Fitting a minibinder to a thioesterase domain-containing protein

A lysine stands on a strand of the target, a thioesterase domain-containing protein from Hypocreales, offering both a positive charge and a stem of carbon atoms. Around it lie hydrophobic side chains, threonines and glutamates. All structures and outcomes here are computed, not measured, so each change in binding is a prediction.

Target sequence: MSSETPSTRIQTPDVTTSEPERTAHVQSLMDRLLEKSPIYNFIMSPIKLISATQGTVTTQLTLNSNHVNSRGGLHGAVSATIIDFVTGLAIASWDLRETTGASVDMHISYLSTAKVGDTVEIVSTADKVGGSMAFSTIRISKVGVDGSLTPVTVGQHTKYVRQSTAKTDKP

Starting binder, 71 residues: SIEELFREIARALLELLERYAKEGMSNKQLEIFALRFFKVKARKYIKDEEEKKELKKRVKEFLKRFIERRQ

Modelled complex:
Amino acid sequence: MSSETPSTRIQTPDVTTSEPERTAHVQSLMDRLLEKSPIYNFIMSPIKLISATQGTVTTQLTLNSNHVNSRGGLHGAVSATIIDFVTGLAIASWDLRETTGASVDMHISYLSTAKVGDTVEIVSTADKVGGSMAFSTIRISKVGVDGSLTPVTVGQHTKYVRQSTAKTDKP
Amino acid sequence: SIEELFREIARALLELLERYAKEGMSNKQLEIFALRFFKVKARKYIKDEEEKKELKKRVKEFLKRFIERRQ
């Protein structure tokens, strides 16, 4: 009769996974991505995870010479790599999947720049995680000495994903 | 209580600061990380501005002692 009657696909909070557990999951995935991909390792290896909540990750990256273009500012290709990497972590933070999916499209707005030695905070939210597609936003901000934030880049990223079997739903 | 929350955050932060210092992060980088770590972790639990100021003060004192012990 109705194999095509998907019930309500509701994005509901996972109240069973603590923030430390979710952060540990995202840390493990991040470490694996860095180990498996030379490009991620080259660009993202200085990244530090601050926190992962359901669908949102907060990280920091202190820029080195590998992150800047010939004018000394944050390279646009590096910005795209940051977006690809961190939005994948945000998707994984939603349902604790073991993979980050494949990029479909990105929209990037370059608002200002950052230089070698600057620390940027990178925050991504998986705004919707569907059965096959995930939609994320991301913000990259320069962190001042007093912890103030100055916008550097904002973006949107659409990824093709498969539902993970690694969801942690422990009693 | 603010005291219990600070202790929980400080415990987690200490472990990360020790690791990242060994990995070569400078005192400036560690300070920036710690201040943002505190802001992010406390955001969910603290909404009162006076409580935020008190915790920030305690984090700065904690960082000062951590940095001094690394001399």

At the start, the binder's Tyr20, Glu23 and Met25 gather around that lysine, Lys48. Its second helix lies across the target's strands, with Phe33, Phe37 and Val40 against Ile50 and with Ile32 and Arg36 against Val143. Binder Arg36 and Lys41 form salt bridges with target Glu121 and Glu19, respectively. Every replacement is made in the binder, and each trial is compared with the incumbent, the best design so far.

Trial 1. After E23Q/M25D/F33I, how well is the binder predicted to bind?

Result: Probably far better than before. Glu23, in the first helix, gives up its salt bridge to target Lys48, and Gln23 has no steady partner. The bridge passes to the adjoining loop, where Asp25 replaces a methionine that only packed against the lysine. Ile33 keeps the phenylalanine's contacts with target Lys48 and Ile50. Binder Leu16 takes up contact with Ile50 as Val40 lets go, and Tyr20 gains a hydrogen bond to the backbone of target Leu49. The loop may be a better place for the acid, although the replacements share the credit. This variant becomes the incumbent.

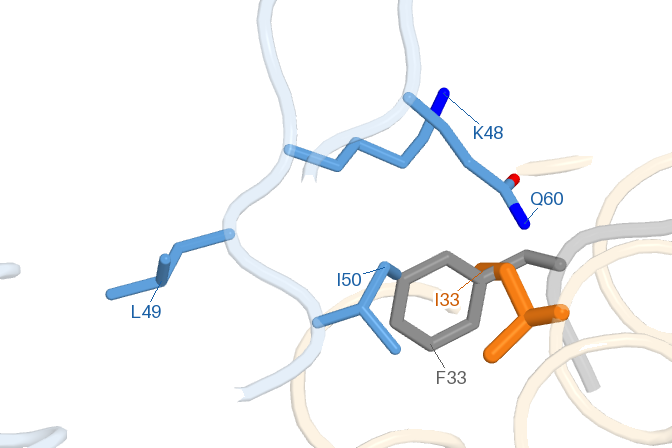
F33I beside target Lys48, Leu49, Ile50 and Gln60, with the old side chain gray, the new one orange and the target's residues blue. In every panel, a dashed line is a polar contact in that particular model; the text goes by what most predictions agree on, which may be fewer bonds.

Trial 2. What does Q29E/I33Y/L63V do to the modelled interaction?

Result: It loosens it. In the second helix, Gln29 grazes target Lys48 and Thr62, whereas Glu29 holds on to neither. Tyr33 keeps the isoleucine's partners and reaches target Gln60, while position 63, in the third helix, makes no steady contact in either form. The binder shifts: Val40 meets target Thr58, but Ile32 leaves Thr119 and Val143, and Arg36 leaves Leu149. That lost packing may explain the decline, with no single replacement clearly responsible.

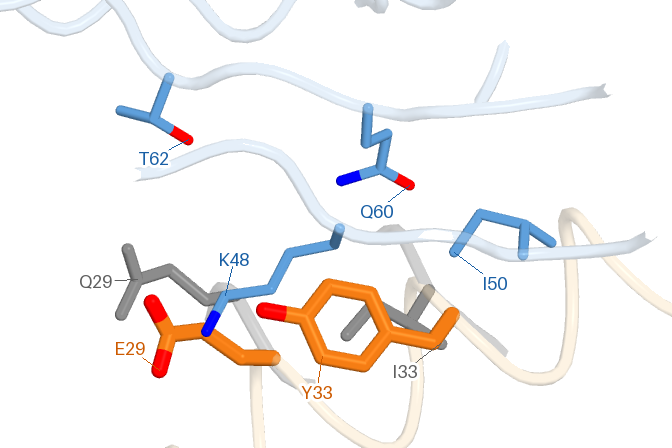
I33Y and Q29E with target Lys48, Ile50, Gln60 and Thr62.

Trial 3. Is any binding benefit expected from D25M?

Result: None. It is a large liability, and the binder can no longer be placed with confidence. Methionine is uncharged and cannot continue the salt bridge from Asp25 to target Lys48. The starting design manages with Met25, but it also has Glu23 to pair with the lysine. Here both acids are gone, which is the likely trouble.

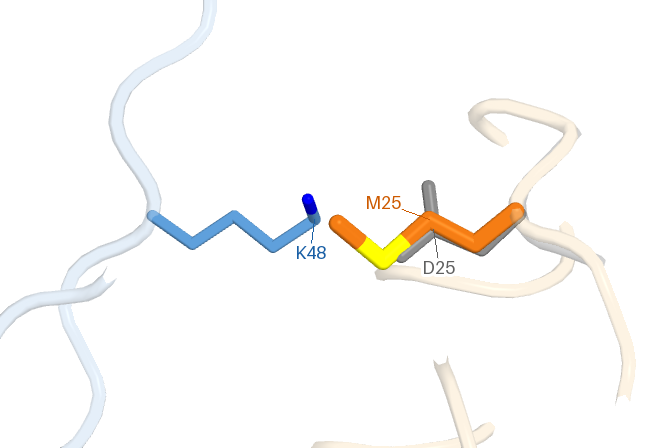
D25M near target Lys48, with the variant laid onto the incumbent's pose.

Trial 4. How well should the binder bind after D25M/D48S/R65K?

Result: Probably far less well, with no reliable placement on the target. The binder's own Asp48, in a loop, and Arg65, in the third helix, have no steady target contacts to lose. Replacing them does not make up for removing Asp25, a change already costly alone.

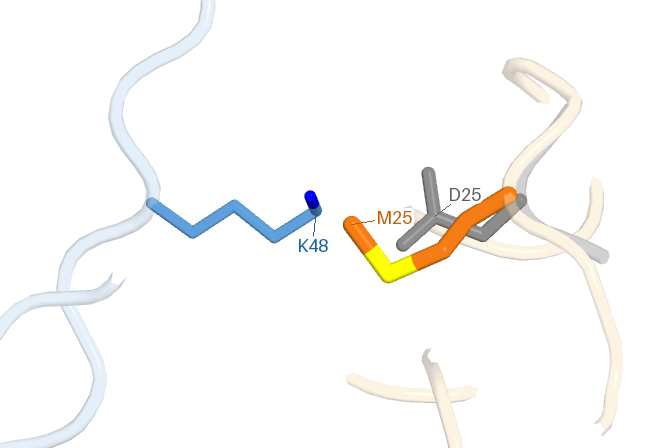
D25M and target Lys48 in an overlay of this variant on the incumbent's pose.

Trial 5. What is A10L/K44R/D48R predicted to do to the interaction?

Result: It tightens it. Binder positions 10 and 48 stay clear of the target before and after. Lys44, in the second helix, has no steady partner, but the longer-reaching Arg44 rests against target Thr53. Binder Tyr45 gains a hydrogen bond to target Glu19, while Lys39 loses one to the backbone of Asp146. Arg44 is the most visible contributor, though a helix-friendly leucine or the added positive charge could also help. All three replacements enter the incumbent.

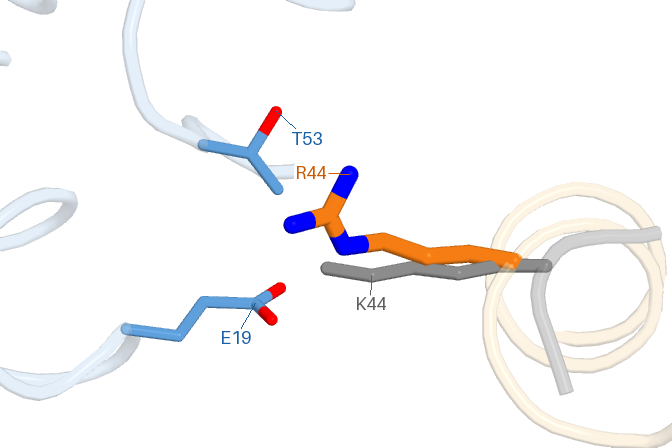
K44R with target Glu19 and Thr53.

Trial 6. Does Q23E bring any predicted benefit?

Result: No, it is a liability. Neither glutamine nor glutamate makes steady target contact at this first-helix position, so the starting design's bridge to target Lys48 does not return. The contacts do not explain the loss. One possibility is that a second negative charge sits poorly so close to binder Asp25.

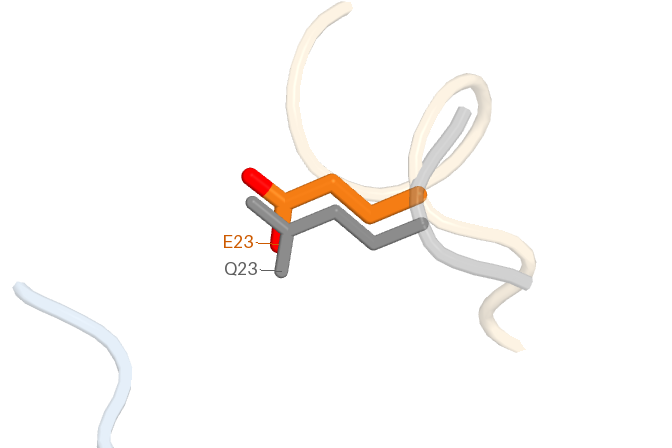
Q23E, with no target residue close enough to be drawn.

Trial 7. After R36K, how well does the modelled binder bind?

Result: Probably far less well, and its position becomes uncertain. From the middle of the second helix, Arg36 forms a salt bridge with target Glu121, donates a hydrogen bond to the backbone of Gly147, and lies against Val143 and Leu149. Lysine keeps the charge but lacks the flat guanidinium group, which can bond in several directions at once. Charge alone appears insufficient here.

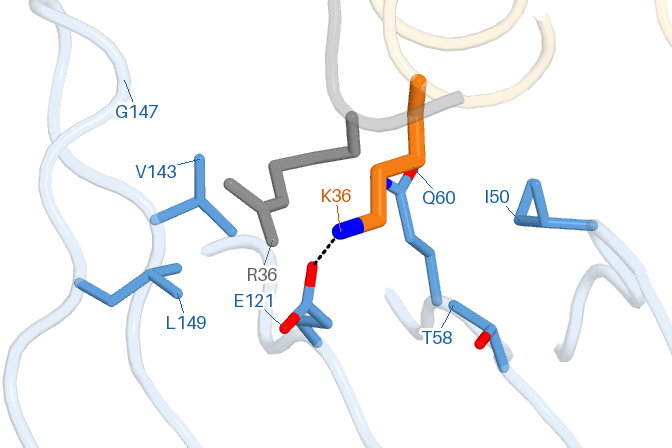
R36K among target Ile50, Thr58, Gln60, Glu121, Val143, Gly147 and Leu149.

Trial 8. What effect should L16K/I33V/L35R have on the interaction?

Result: It is predicted to loosen it greatly, leaving no dependable arrangement of the pair. In the incumbent, Leu16 and Ile33 meet target Ile50 from different helices, Ile33 also touches Lys48, and Leu35 rests on the target's loop at Gly147. Two leucines become charged and the isoleucine is shortened. Any of these could spoil the nonpolar packing.

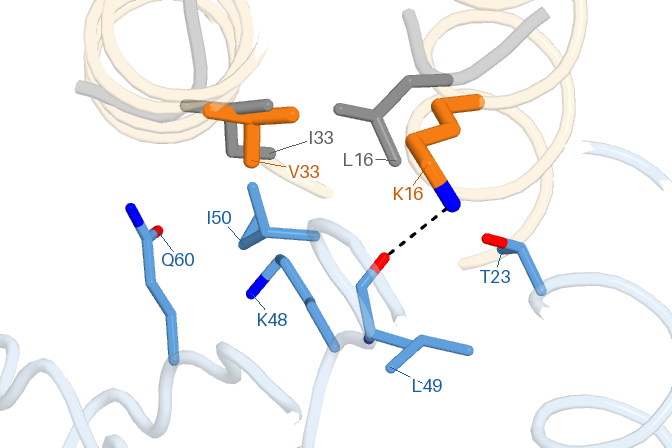
I33V and L16K with target Thr23, Lys48, Leu49, Ile50 and Gln60.

Trial 9. Is there a computed benefit from I32K?

Result: None. It is a severe liability, and no trustworthy complex emerges. Ile32, in the second helix, sits against target Val143, one branched hydrocarbon on another. Lysine probably fits this spot poorly because it is flexible and its charged tip needs water or an acidic partner.

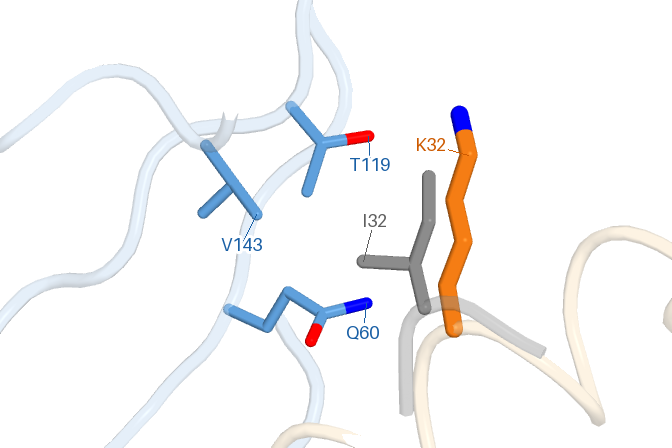
I32K facing target Gln60, Thr119 and Val143.

Trial 10. With L16W/R19E/D25E, how well is the binder expected to bind?

Result: Probably far less well, as the prediction cannot settle on a placement. Tryptophan adds much bulk where Leu16 meets target Ile50. Binder Arg19, which only brushes target Gln27, has its charge reversed. Glu25 keeps the charge that pairs with target Lys48 but carries it farther out. Crowding or a misplaced acid is plausible, and the trial cannot separate the causes.

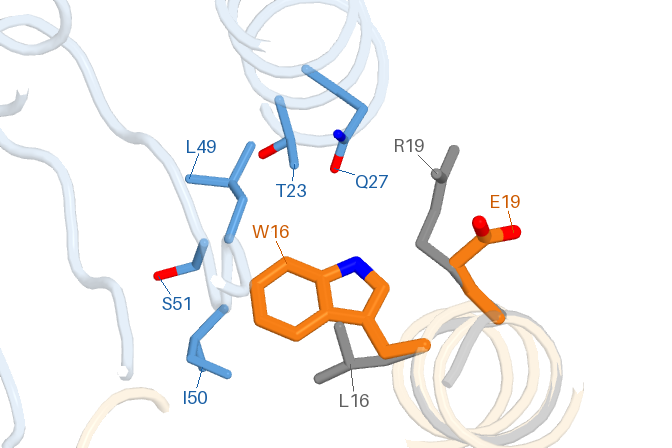
L16W and R19E, overlaid on the incumbent's pose, with target Thr23, Gln27, Leu49, Ile50 and Ser51.

Trial 11. What does I33Y do to the predicted interaction?

Result: It tightens it. Tyr33 packs against target Lys48 and Ile50 as isoleucine does, and adds a hydrogen bond to the backbone of Leu49. A ring with a hydroxyl seems well suited to a strand offering both nonpolar surface and exposed backbone. Binder Tyr20 gives up its own bond to Leu49, and Leu16 and Phe37 ease off Ile50 as Val40 returns to it. Binder Gln29 settles on target Thr62, and the backbone of Ile32 bonds to Gln60.

Tyr33 joins the incumbent. Its gain suggests that the loss in trial 2 came from the accompanying replacements, although the underlying design has also changed since then.

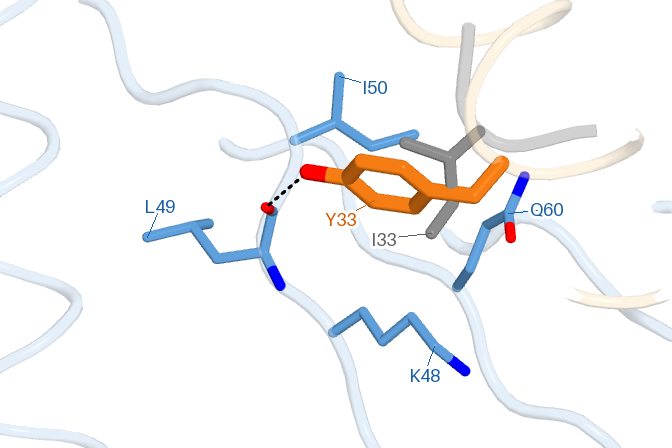
I33Y against target Lys48, Leu49, Ile50 and Gln60.

Trial 12. Is R11K/Q29E/K41Q predicted to help binding?

Result: No, it is a major liability, and the docking becomes unreliable. Binder Arg11 has no steady target contact, but Gln29 rests on target Thr62 and Lys41 pairs with target Glu19. A neutral Gln41 cannot keep that salt bridge, and Glu29 brings a charge to a neutral contact. Glu29 has now appeared in two losing variants, though never alone.

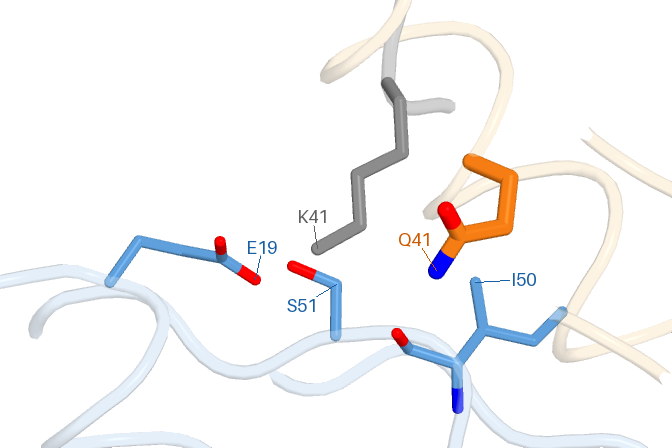
K41Q with target Glu19, Ile50 and Ser51, the variant superimposed on the incumbent's pose.

Trial 13. After F37Y, how well is the binder likely to bind?

Result: Probably less well than before. Either ring at this second-helix position only skims target Ile50, so the contacts offer little explanation. The added hydroxyl finds no target partner and may be awkward in nonpolar surroundings.

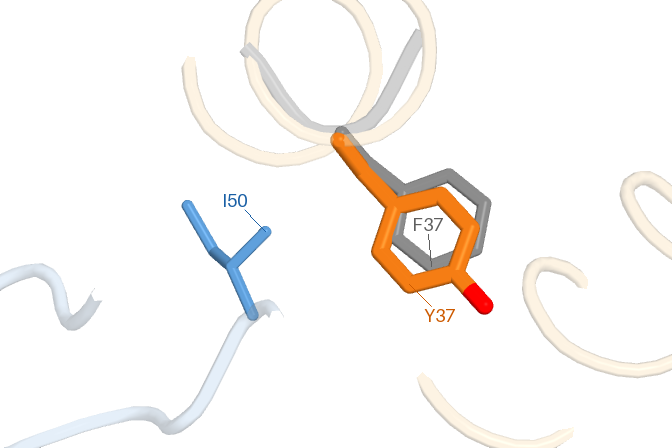
F37Y next to target Ile50.

Trial 14. What does Q23D do to the computed interaction?

Result: It loosens it sharply, and the binder's location is left in doubt. Gln23 has no steady target contact, so no lost bond accounts for this. Both acids have now fared worse than glutamine in designs carrying Asp25, consistent with repulsion within the binder. Aspartate is also less comfortable in a helix, which may explain its larger cost.

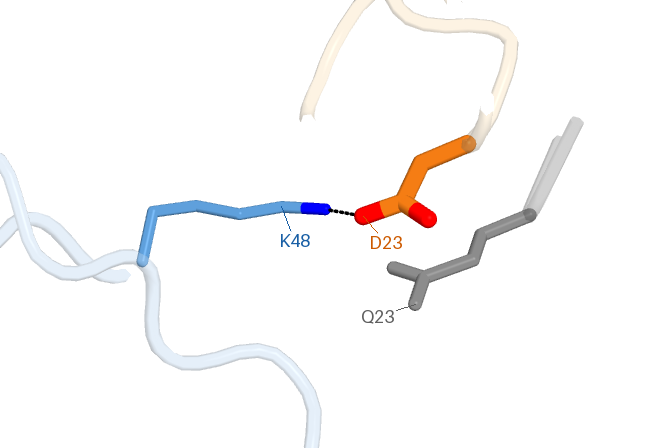
Q23D and target Lys48.

Trial 15. Is any benefit expected from D25Q/Y33L/K39I?

Result: None. It is a heavy liability, with no convincing fit to the target. Gln25 lacks the charge for a salt bridge to target Lys48, and Leu33 lacks the hydroxyl to bond with Leu49. Lys39, in the second helix, has only glancing contact with target Asp146 and Gly147. The first two changes are the likelier causes, but their shares are unknown.

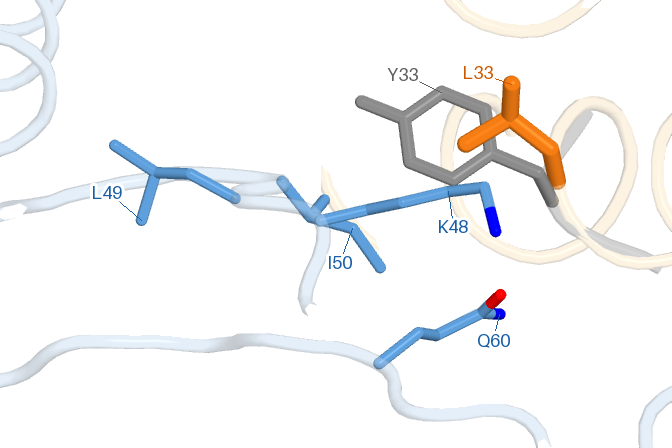
Y33L with target Lys48, Leu49, Ile50 and Gln60, the variant placed on the incumbent's pose.

Trial 16. How well should the binder bind with L35I?

Result: Probably about as well as before. Leu35 lies against Asp146 and Gly147 in the target's loop, while Ile35 touches these and Val145 only lightly. This edge of the interface seems to tolerate a reshaped hydrophobic side chain. The incumbent keeps Leu35.

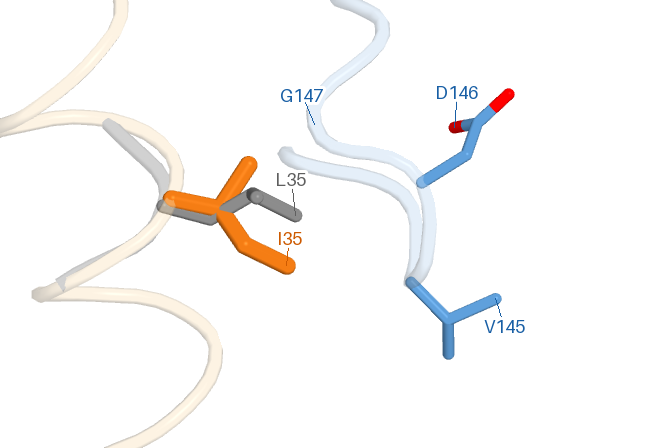
L35I beside target Val145, Asp146 and Gly147.

The best design overall is the one from trial 11, carrying A10L/E23Q/M25D/F33Y/K44R/D48R relative to the start. It is predicted to bind far better than the starting binder, and its interface is modelled with confidence.

Final binder sequence: SIEELFREILRALLELLERYAKQGDSNKQLEIYALRFFKVKARRYIKREEEKKELKKRVKEFLKRFIERRQ

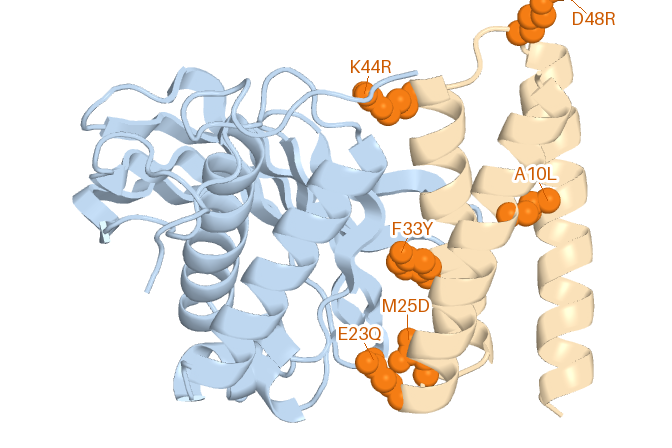
The whole final complex, with the target pale blue, the binder pale orange and the side chains that differ from the start shown as orange spheres.

For this target, the predictions favor an aspartate at binder position 25 to pair with Lys48, and a tyrosine at 33 to cover Lys48 and Ile50 while bonding to the Leu49 backbone. They favor arginine at 36, spanning target Glu121, Gly147 and the nonpolar residues nearby, and a hydrophobic isoleucine at 32 against Val143. Each preference has support from a single replacement. Binder Lys41, Arg44 and Tyr45 around target Glu19, and a neutral Gln29 on Thr62, also look useful, though none is tested alone. Position 35 accepts leucine or isoleucine.

The predictions argue against losing the acid that faces target Lys48, adding a second acid at binder position 23, putting lysine at 32 or 36, and giving Phe37 a hydroxyl.